# Designing a minibinder for the transcriptional repressor NrdR

Target, NrdR from a Gammaproteobacteria bacterium: MRCPYCGHAVTSVIDSRLSQESNTIRRRRECESCKRRFTTLESADLSFPRVIKSDKSTESFSKDKIKNGVELSLEKRQISYDDLEETLNSIYNQCLSFSDKDIPSSEIGKIVMAELLKLDHVAYLRFASVYLNFDDMASFRNVIKVLEKDLSPEMKKKQINLLDDEDG

Starting binder: GNPTPLQLARRLVRALERDKRRFPERFEALKRASNAYKAAMTPEAKRAFLRFLEAEAREARRNGPEEAGPLVLFRTLLQILAGQ

Modelled complex:
Amino acid sequence: MRCPYCGHAVTSVIDSRLSQESNTIRRRRECESCKRRFTTLESADLSFPRVIKSDKSTESFSKDKIKNGVELSLEKRQISYDDLEETLNSIYNQCLSFSDKDIPSSEIGKIVMAELLKLDHVAYLRFASVYLNFDDMASFRNVIKVLEKDLSPEMKKKQINLLDDEDG
Amino acid sequence: GNPTPLQLARRLVRALERDKRRFPERFEALKRASNAYKAAMTPEAKRAFLRFLEAEAREARRNGPEEAGPLVLFRTLLQILAGQ
């Protein structure tokens, strides 16, 4: 690695340490010419897939868009910062593990909904309602079905009466 | 009794599927308005979307009280969920 001070081509690593907090490797380097020392940080260069929208257009993967959608769904909910960060990191990791260079926006939505279902049922329904896909109503029908199955026996009894009115 | 958020969601899905068949131009207008809201995701965009739903529901009611169904259901569901 080139020295940032004098431009000499060769610097030597004199110490390396794993930074547990940021999951990076800190390296202390010394220039073989000017003897100045400096620190470098080494981290993974993660390449997220591009997003394919329903109209076949592509866009860059946006962590911020996902984070904003998740946070909006959790507004006024009592969810810890640690649980939120764990949820976001799980979503990002599943998107990174997608086998193709391109991920359908519908797959991102499925990943987000699966994580929100584990985290908060109100947020799950909020997300599904706001991000409703008018071309694929089946996903929203599945949201309703999943929440009906997760109800406690007491809530199921109350809800059965209301559902009978609809089915009649 | 008052409908639950899940009951409203079920009614909304059925009403939207019917609207897609019966009023395809209105359905596409609703889809465009919803996509505009999703793209911006600001308090201003949310208010604009709710105003769109209210205006379209009012116009549909002039043709018959049952014609506003999905627009009223959508607005009601979003408002109830925002209060949770």

The site on NrdR is mostly helical and spans target residues 65–77 and 121–148, including a loop at L132–D135. The binder has 84 residues and four helices. All structures here are modeled, so read every effect on binding as a prediction, not a measurement. Each design is built from and compared with the working design, the best one so far.

## Around the target's 132–135 loop and its flanking helices

What does K38R, in binder helix 2, do? Predicted binding is essentially unchanged, and lysine stays. Both long, positive side chains lie against target V130 and Y131. Arginine loses a hydrogen bond to the target's L132 backbone, apparently at little cost.

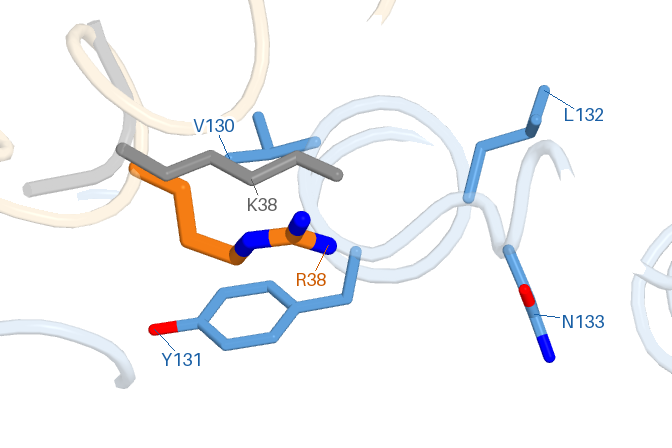
K38R, with the old side chain in gray, the new one in orange, and target V130, Y131, L132 and N133 in blue. Only one of the repeated predictions is pictured each time, with dashes for its possible hydrogen bonds; the text counts only contacts that most of the models share.

How does V13K, in helix 1, fare? It underperforms in silico and is dropped. Valine nestles against target M137, F140 and R141, whereas lysine keeps only F140. A positive charge probably suits this largely hydrophobic patch poorly, especially beside an arginine.

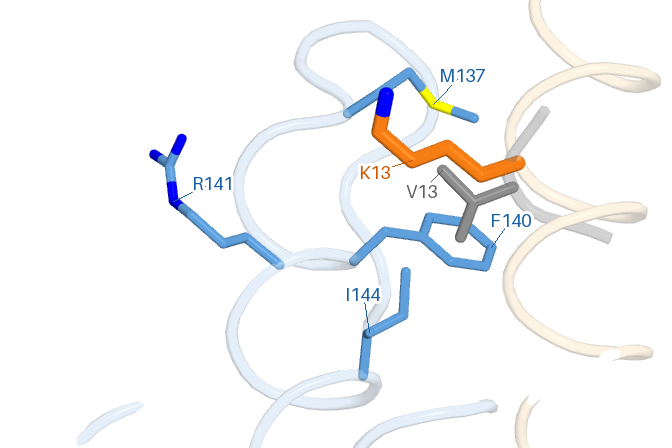
V13K beside target M137, F140, R141 and I144.

What follows from L78M, in helix 4? Predicted affinity is lower, so leucine remains. Leucine only grazes target S129, and methionine grazes S129 and V130. Binder M41 also loses target L72, but these small differences offer no clear explanation.

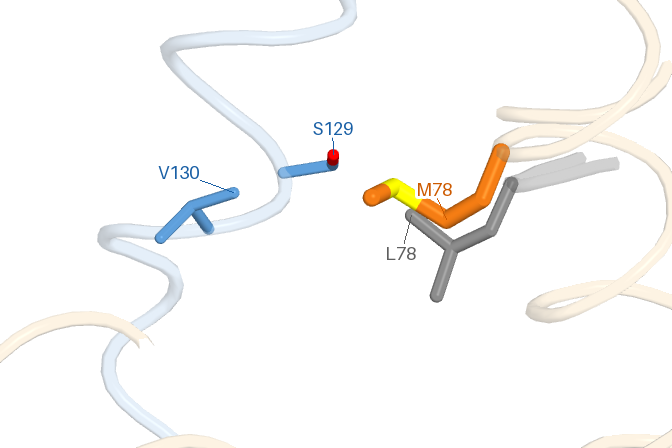
L78M near target S129 and V130.

What is the effect of R10V, in helix 1? It is predicted to impair binding severely and is rejected. Valine keeps arginine's contact with target I144 but cannot form its salt bridge to target E148. The replacement changes length, charge and helix preference together, so the lost bridge need not be the cause.

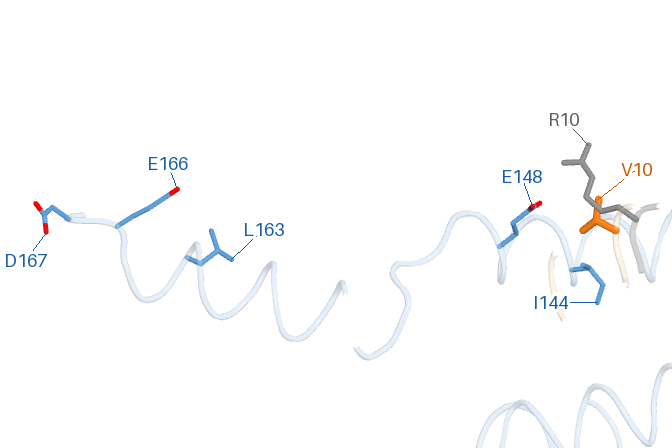
R10V with target residues including I144 and E148.

How does S34Q, in helix 2, compare? Predicted affinity is higher, and this becomes the working design. Serine simply rests against target F134. Glutamine keeps that contact, adds target V130, and hydrogen-bonds to the backbone of target S129, V130 and L132. Its longer side chain likely brings an amide to backbone groups that serine cannot reach.

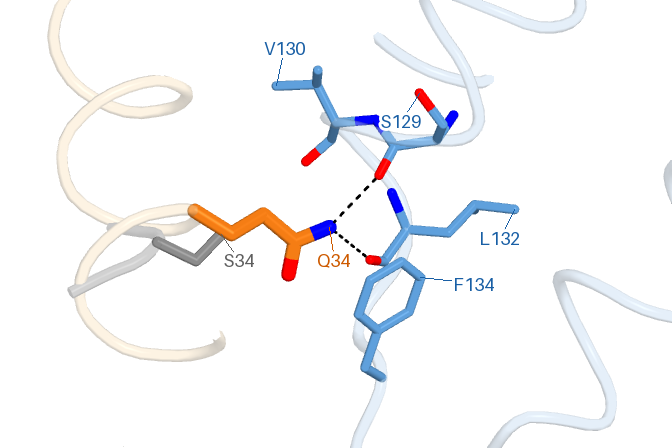
S34Q beside target S129, V130, L132 and F134.

## Across the site, from target K65 to E148

What happens with M41W, in the loop after helix 2? The design outperforms in silico, and tryptophan is carried forward. In the working design, methionine meets target G69 and F127; tryptophan also covers target V130 and Y131. The broad ring plausibly buries more of this nonpolar surface, where the target's glycine leaves room.

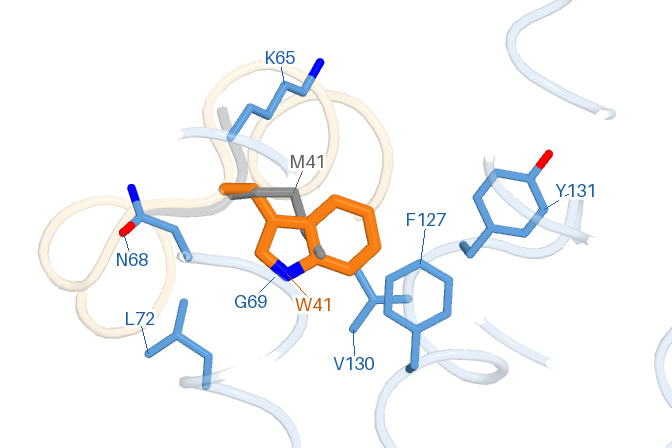
M41W among target residues including G69, F127, V130 and Y131.

And F74W, in helix 4? Predicted affinity is about the same, so phenylalanine stays. Either ring contacts target S129 and F134, and tryptophan adds a hydrogen bond to that serine. Losses elsewhere, including binder L30's contact with target F134, may offset the gain.

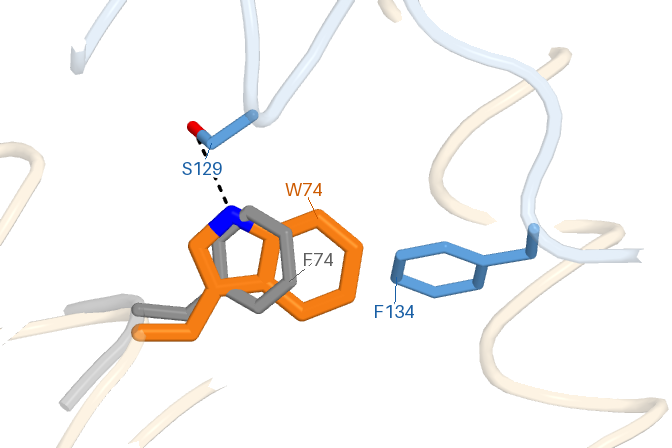
F74W beside target S129 and F134.

What does A82D do at the end of helix 4? It is expected to hurt and is set aside. Alanine skims target K76 and R77, while the aspartate residue makes a backbone hydrogen bond to K76 but no salt bridge. Binder P5 loses target H121 and V122, which might outweigh the new bond.

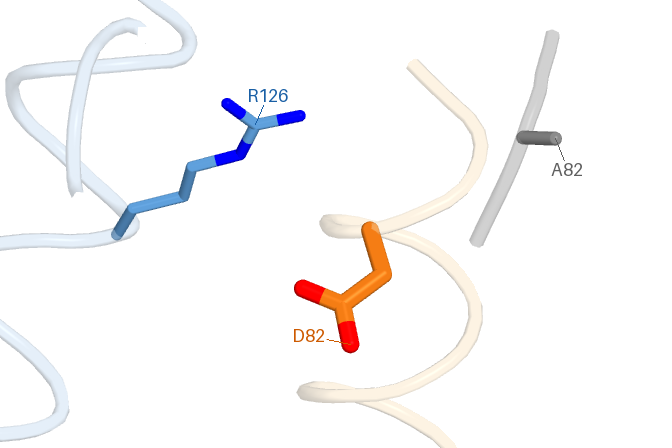
A82D near target R126, with the old binder laid onto the new pose.

How do P43R and K46Q, both in helix 3, perform together? Predicted binding is about unchanged, and neither is kept. Arginine sits more firmly against target L72 than proline does and forms a salt bridge with target E75, while glutamine gives up lysine's bridge to that same residue. The two effects may cancel.

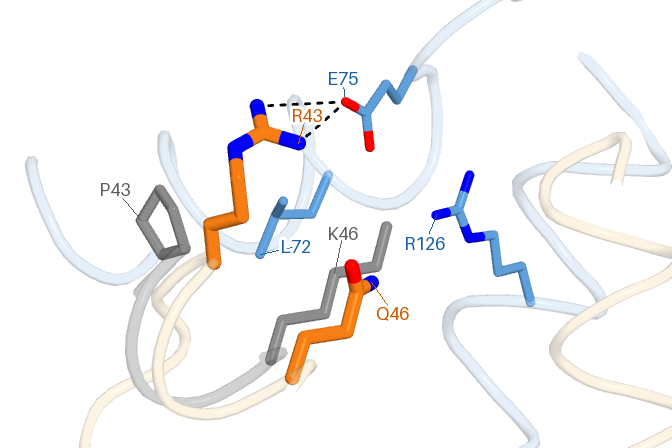
P43R and K46Q with target L72, E75 and R126.

What about R10N in helix 1 with K31N in helix 2? Predicted binding is greatly reduced, and the pair is discarded. Binder N10 keeps target I144 but loses the bridge to E148, and N31 trades a salt bridge with target D135 for a hydrogen bond. The binder also shifts on the target, and neither replacement can be blamed alone.

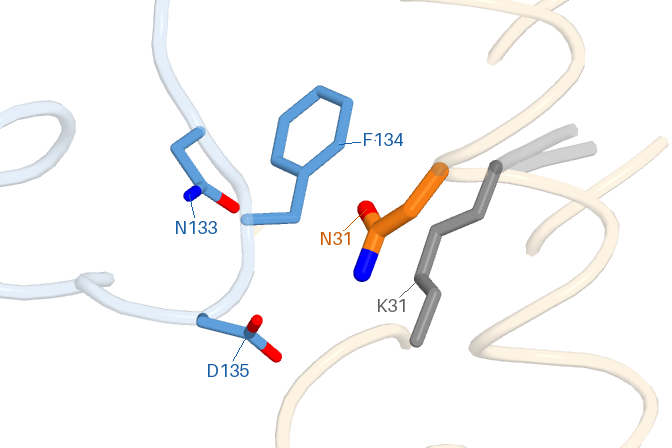
K31N beside target N133, F134 and D135.

What comes of pairing R10E in helix 1 with K38R in helix 2? Predicted binding is improved, and both enter the working design. Binder R38 keeps lysine's contacts with target V130 and Y131, adding hydrogen bonds to the V130 backbone and to target N133. Binder E10 still touches target I144, but puts a negative charge near target E148 where arginine had a salt bridge.

That bridge is evidently dispensable here, so its loss alone is a poor explanation for the valine and asparagine results. Credit belongs to the pair: K38R alone makes little difference in the starting binder, and R10E is untested by itself.

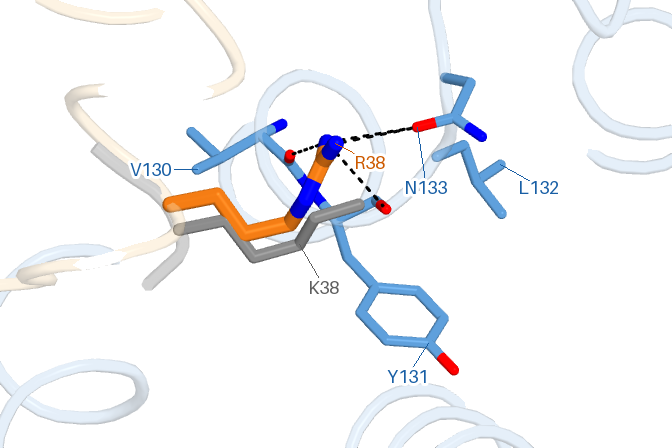
K38R with target V130, Y131, L132 and N133.

## Around target V130 and F134

How does L77N, in helix 4, turn out? It is predicted to impair binding, so leucine is retained. Leucine leans on target F134, whereas asparagine finds no lasting partner on the target. A shorter, polar side chain is probably a poor cover for that aromatic ring.

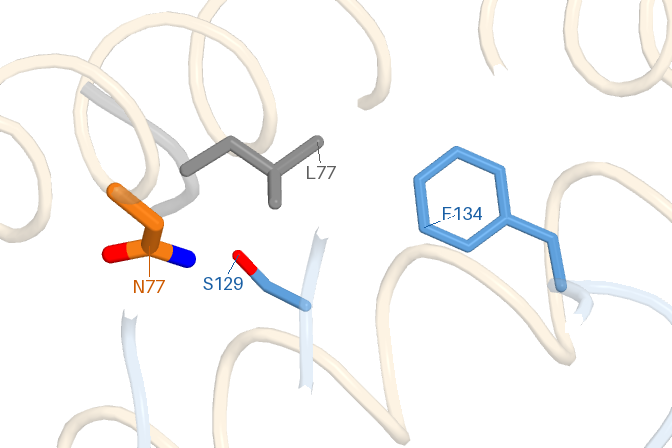
L77N near target S129 and F134.

What do L6I in helix 1 and Y37F in helix 2 do together? The design performs about equally in silico and is not adopted. Isoleucine keeps target L147 and E148 but loses I144. Either ring at binder position 37 contacts target V130, suggesting that the tyrosine hydroxyl contributes little.

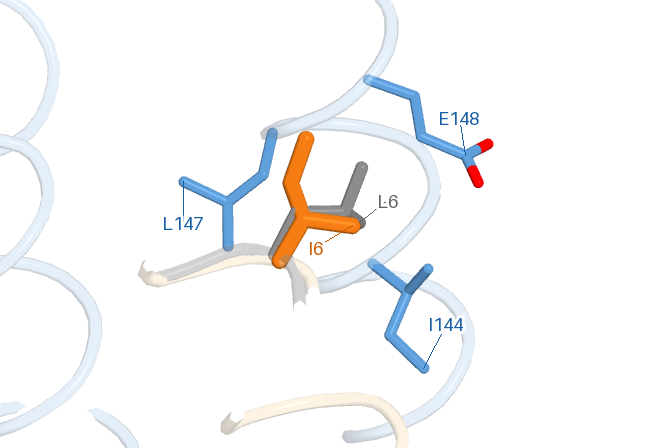
L6I beside target I144, L147 and E148.

What is the result of W41M, in the loop after helix 2? Predicted affinity is much lower, and tryptophan stays. Methionine holds on to target G69 and V130 but loses the aromatic F127 and Y131. Together with M41W, this supports the inference that a large ring fills this patch better than a slender chain.

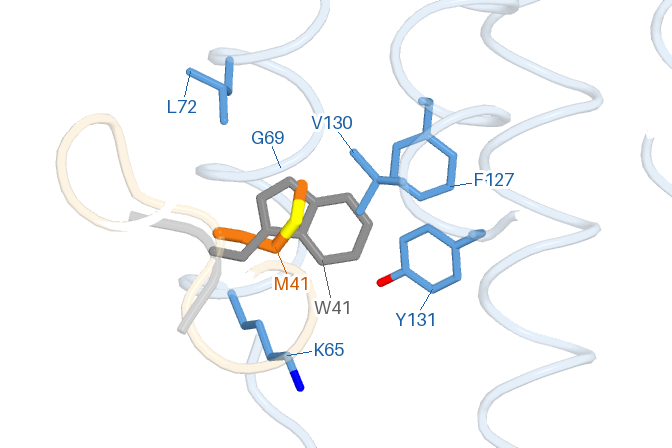
W41M among target residues including G69, F127, V130 and Y131.

## Along binder helices 1 and 2

How does E17V, in helix 1, affect the design? Predicted binding holds roughly steady, and glutamate remains. Valine preserves the contact with target M137 but gives up a salt bridge to target R141. That bridge may be worth little, as is common when water competes for the charges.

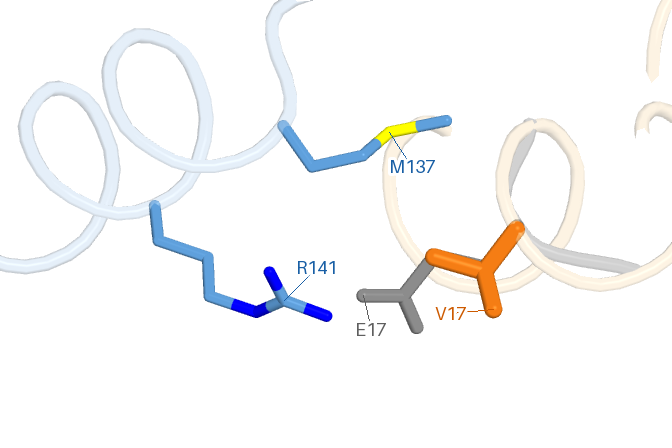
E17V beside target M137 and R141.

What about P5Y, early in helix 1? It is expected neither to help nor to hurt much, so proline stays. Tyrosine keeps target H121 and V122, hydrogen-bonds to the histidine and reaches target L147. Binder L6 loses that same leucine, so the contact may merely change hands.

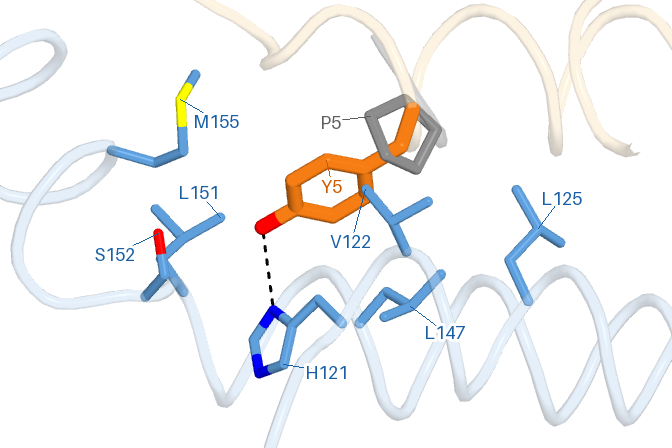
P5Y with target residues including H121, V122 and L147.

What does L30A, in helix 2, do? It underperforms by a wide margin in silico and is rejected. Leucine lies against target F134; with alanine, the binder cannot be placed reliably, so there are no new contacts to compare. The small side chain may leave a gap at the interface or loosen the binder's own fold.

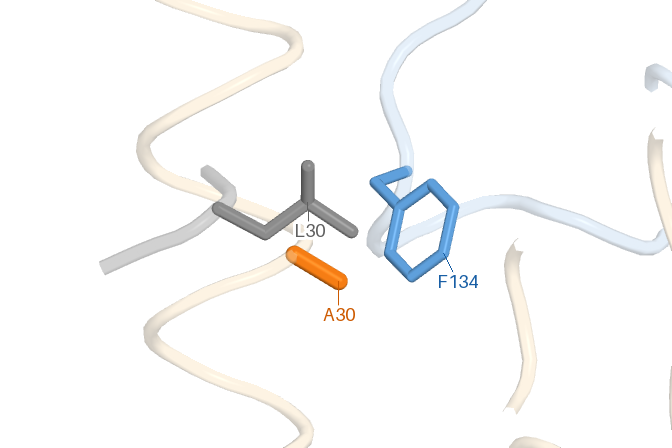
L30A with target F134.

## What NrdR wants from a binder

The best design overall carries R10E, S34Q, K38R and M41W. Its predicted affinity is far higher than the starting binder's, and its interface is modeled with confidence.

Final binder: GNPTPLQLAERLVRALERDKRRFPERFEALKRAQNAYRAAWTPEAKRAFLRFLEAEAREARRNGPEEAGPLVLFRTLLQILAGQ

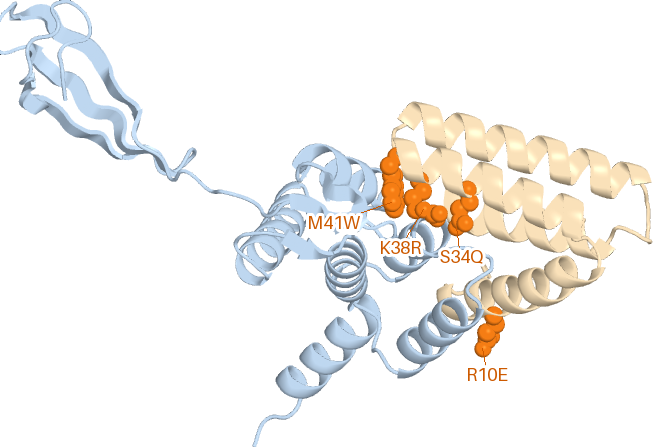
The final complex, with the target in pale blue, the binder in pale orange, and side chains that differ from the start as orange spheres.

The predictions favor tryptophan at binder position 41, spread over target G69, F127, V130 and Y131, and glutamine at position 34, bonding to the target backbone between S129 and F134. They also favor hydrophobic cover for target F134 from binder L30 and L77, and valine over lysine at position 13, against target F140. Binder E10 and R38 are favored as a pair. At position 10, the better designs have the longer, helix-friendly arginine or glutamate, so a positive charge is not required.

The predictions argue against shrinking binder positions 30 or 41, placing polar side chains at 13 or 77, and making the replacements R10V, L78M, A82D or R10N with K31N. An extra hydrogen bond is not enough by itself: those from binder W74 and Y5 leave predicted binding about where it was.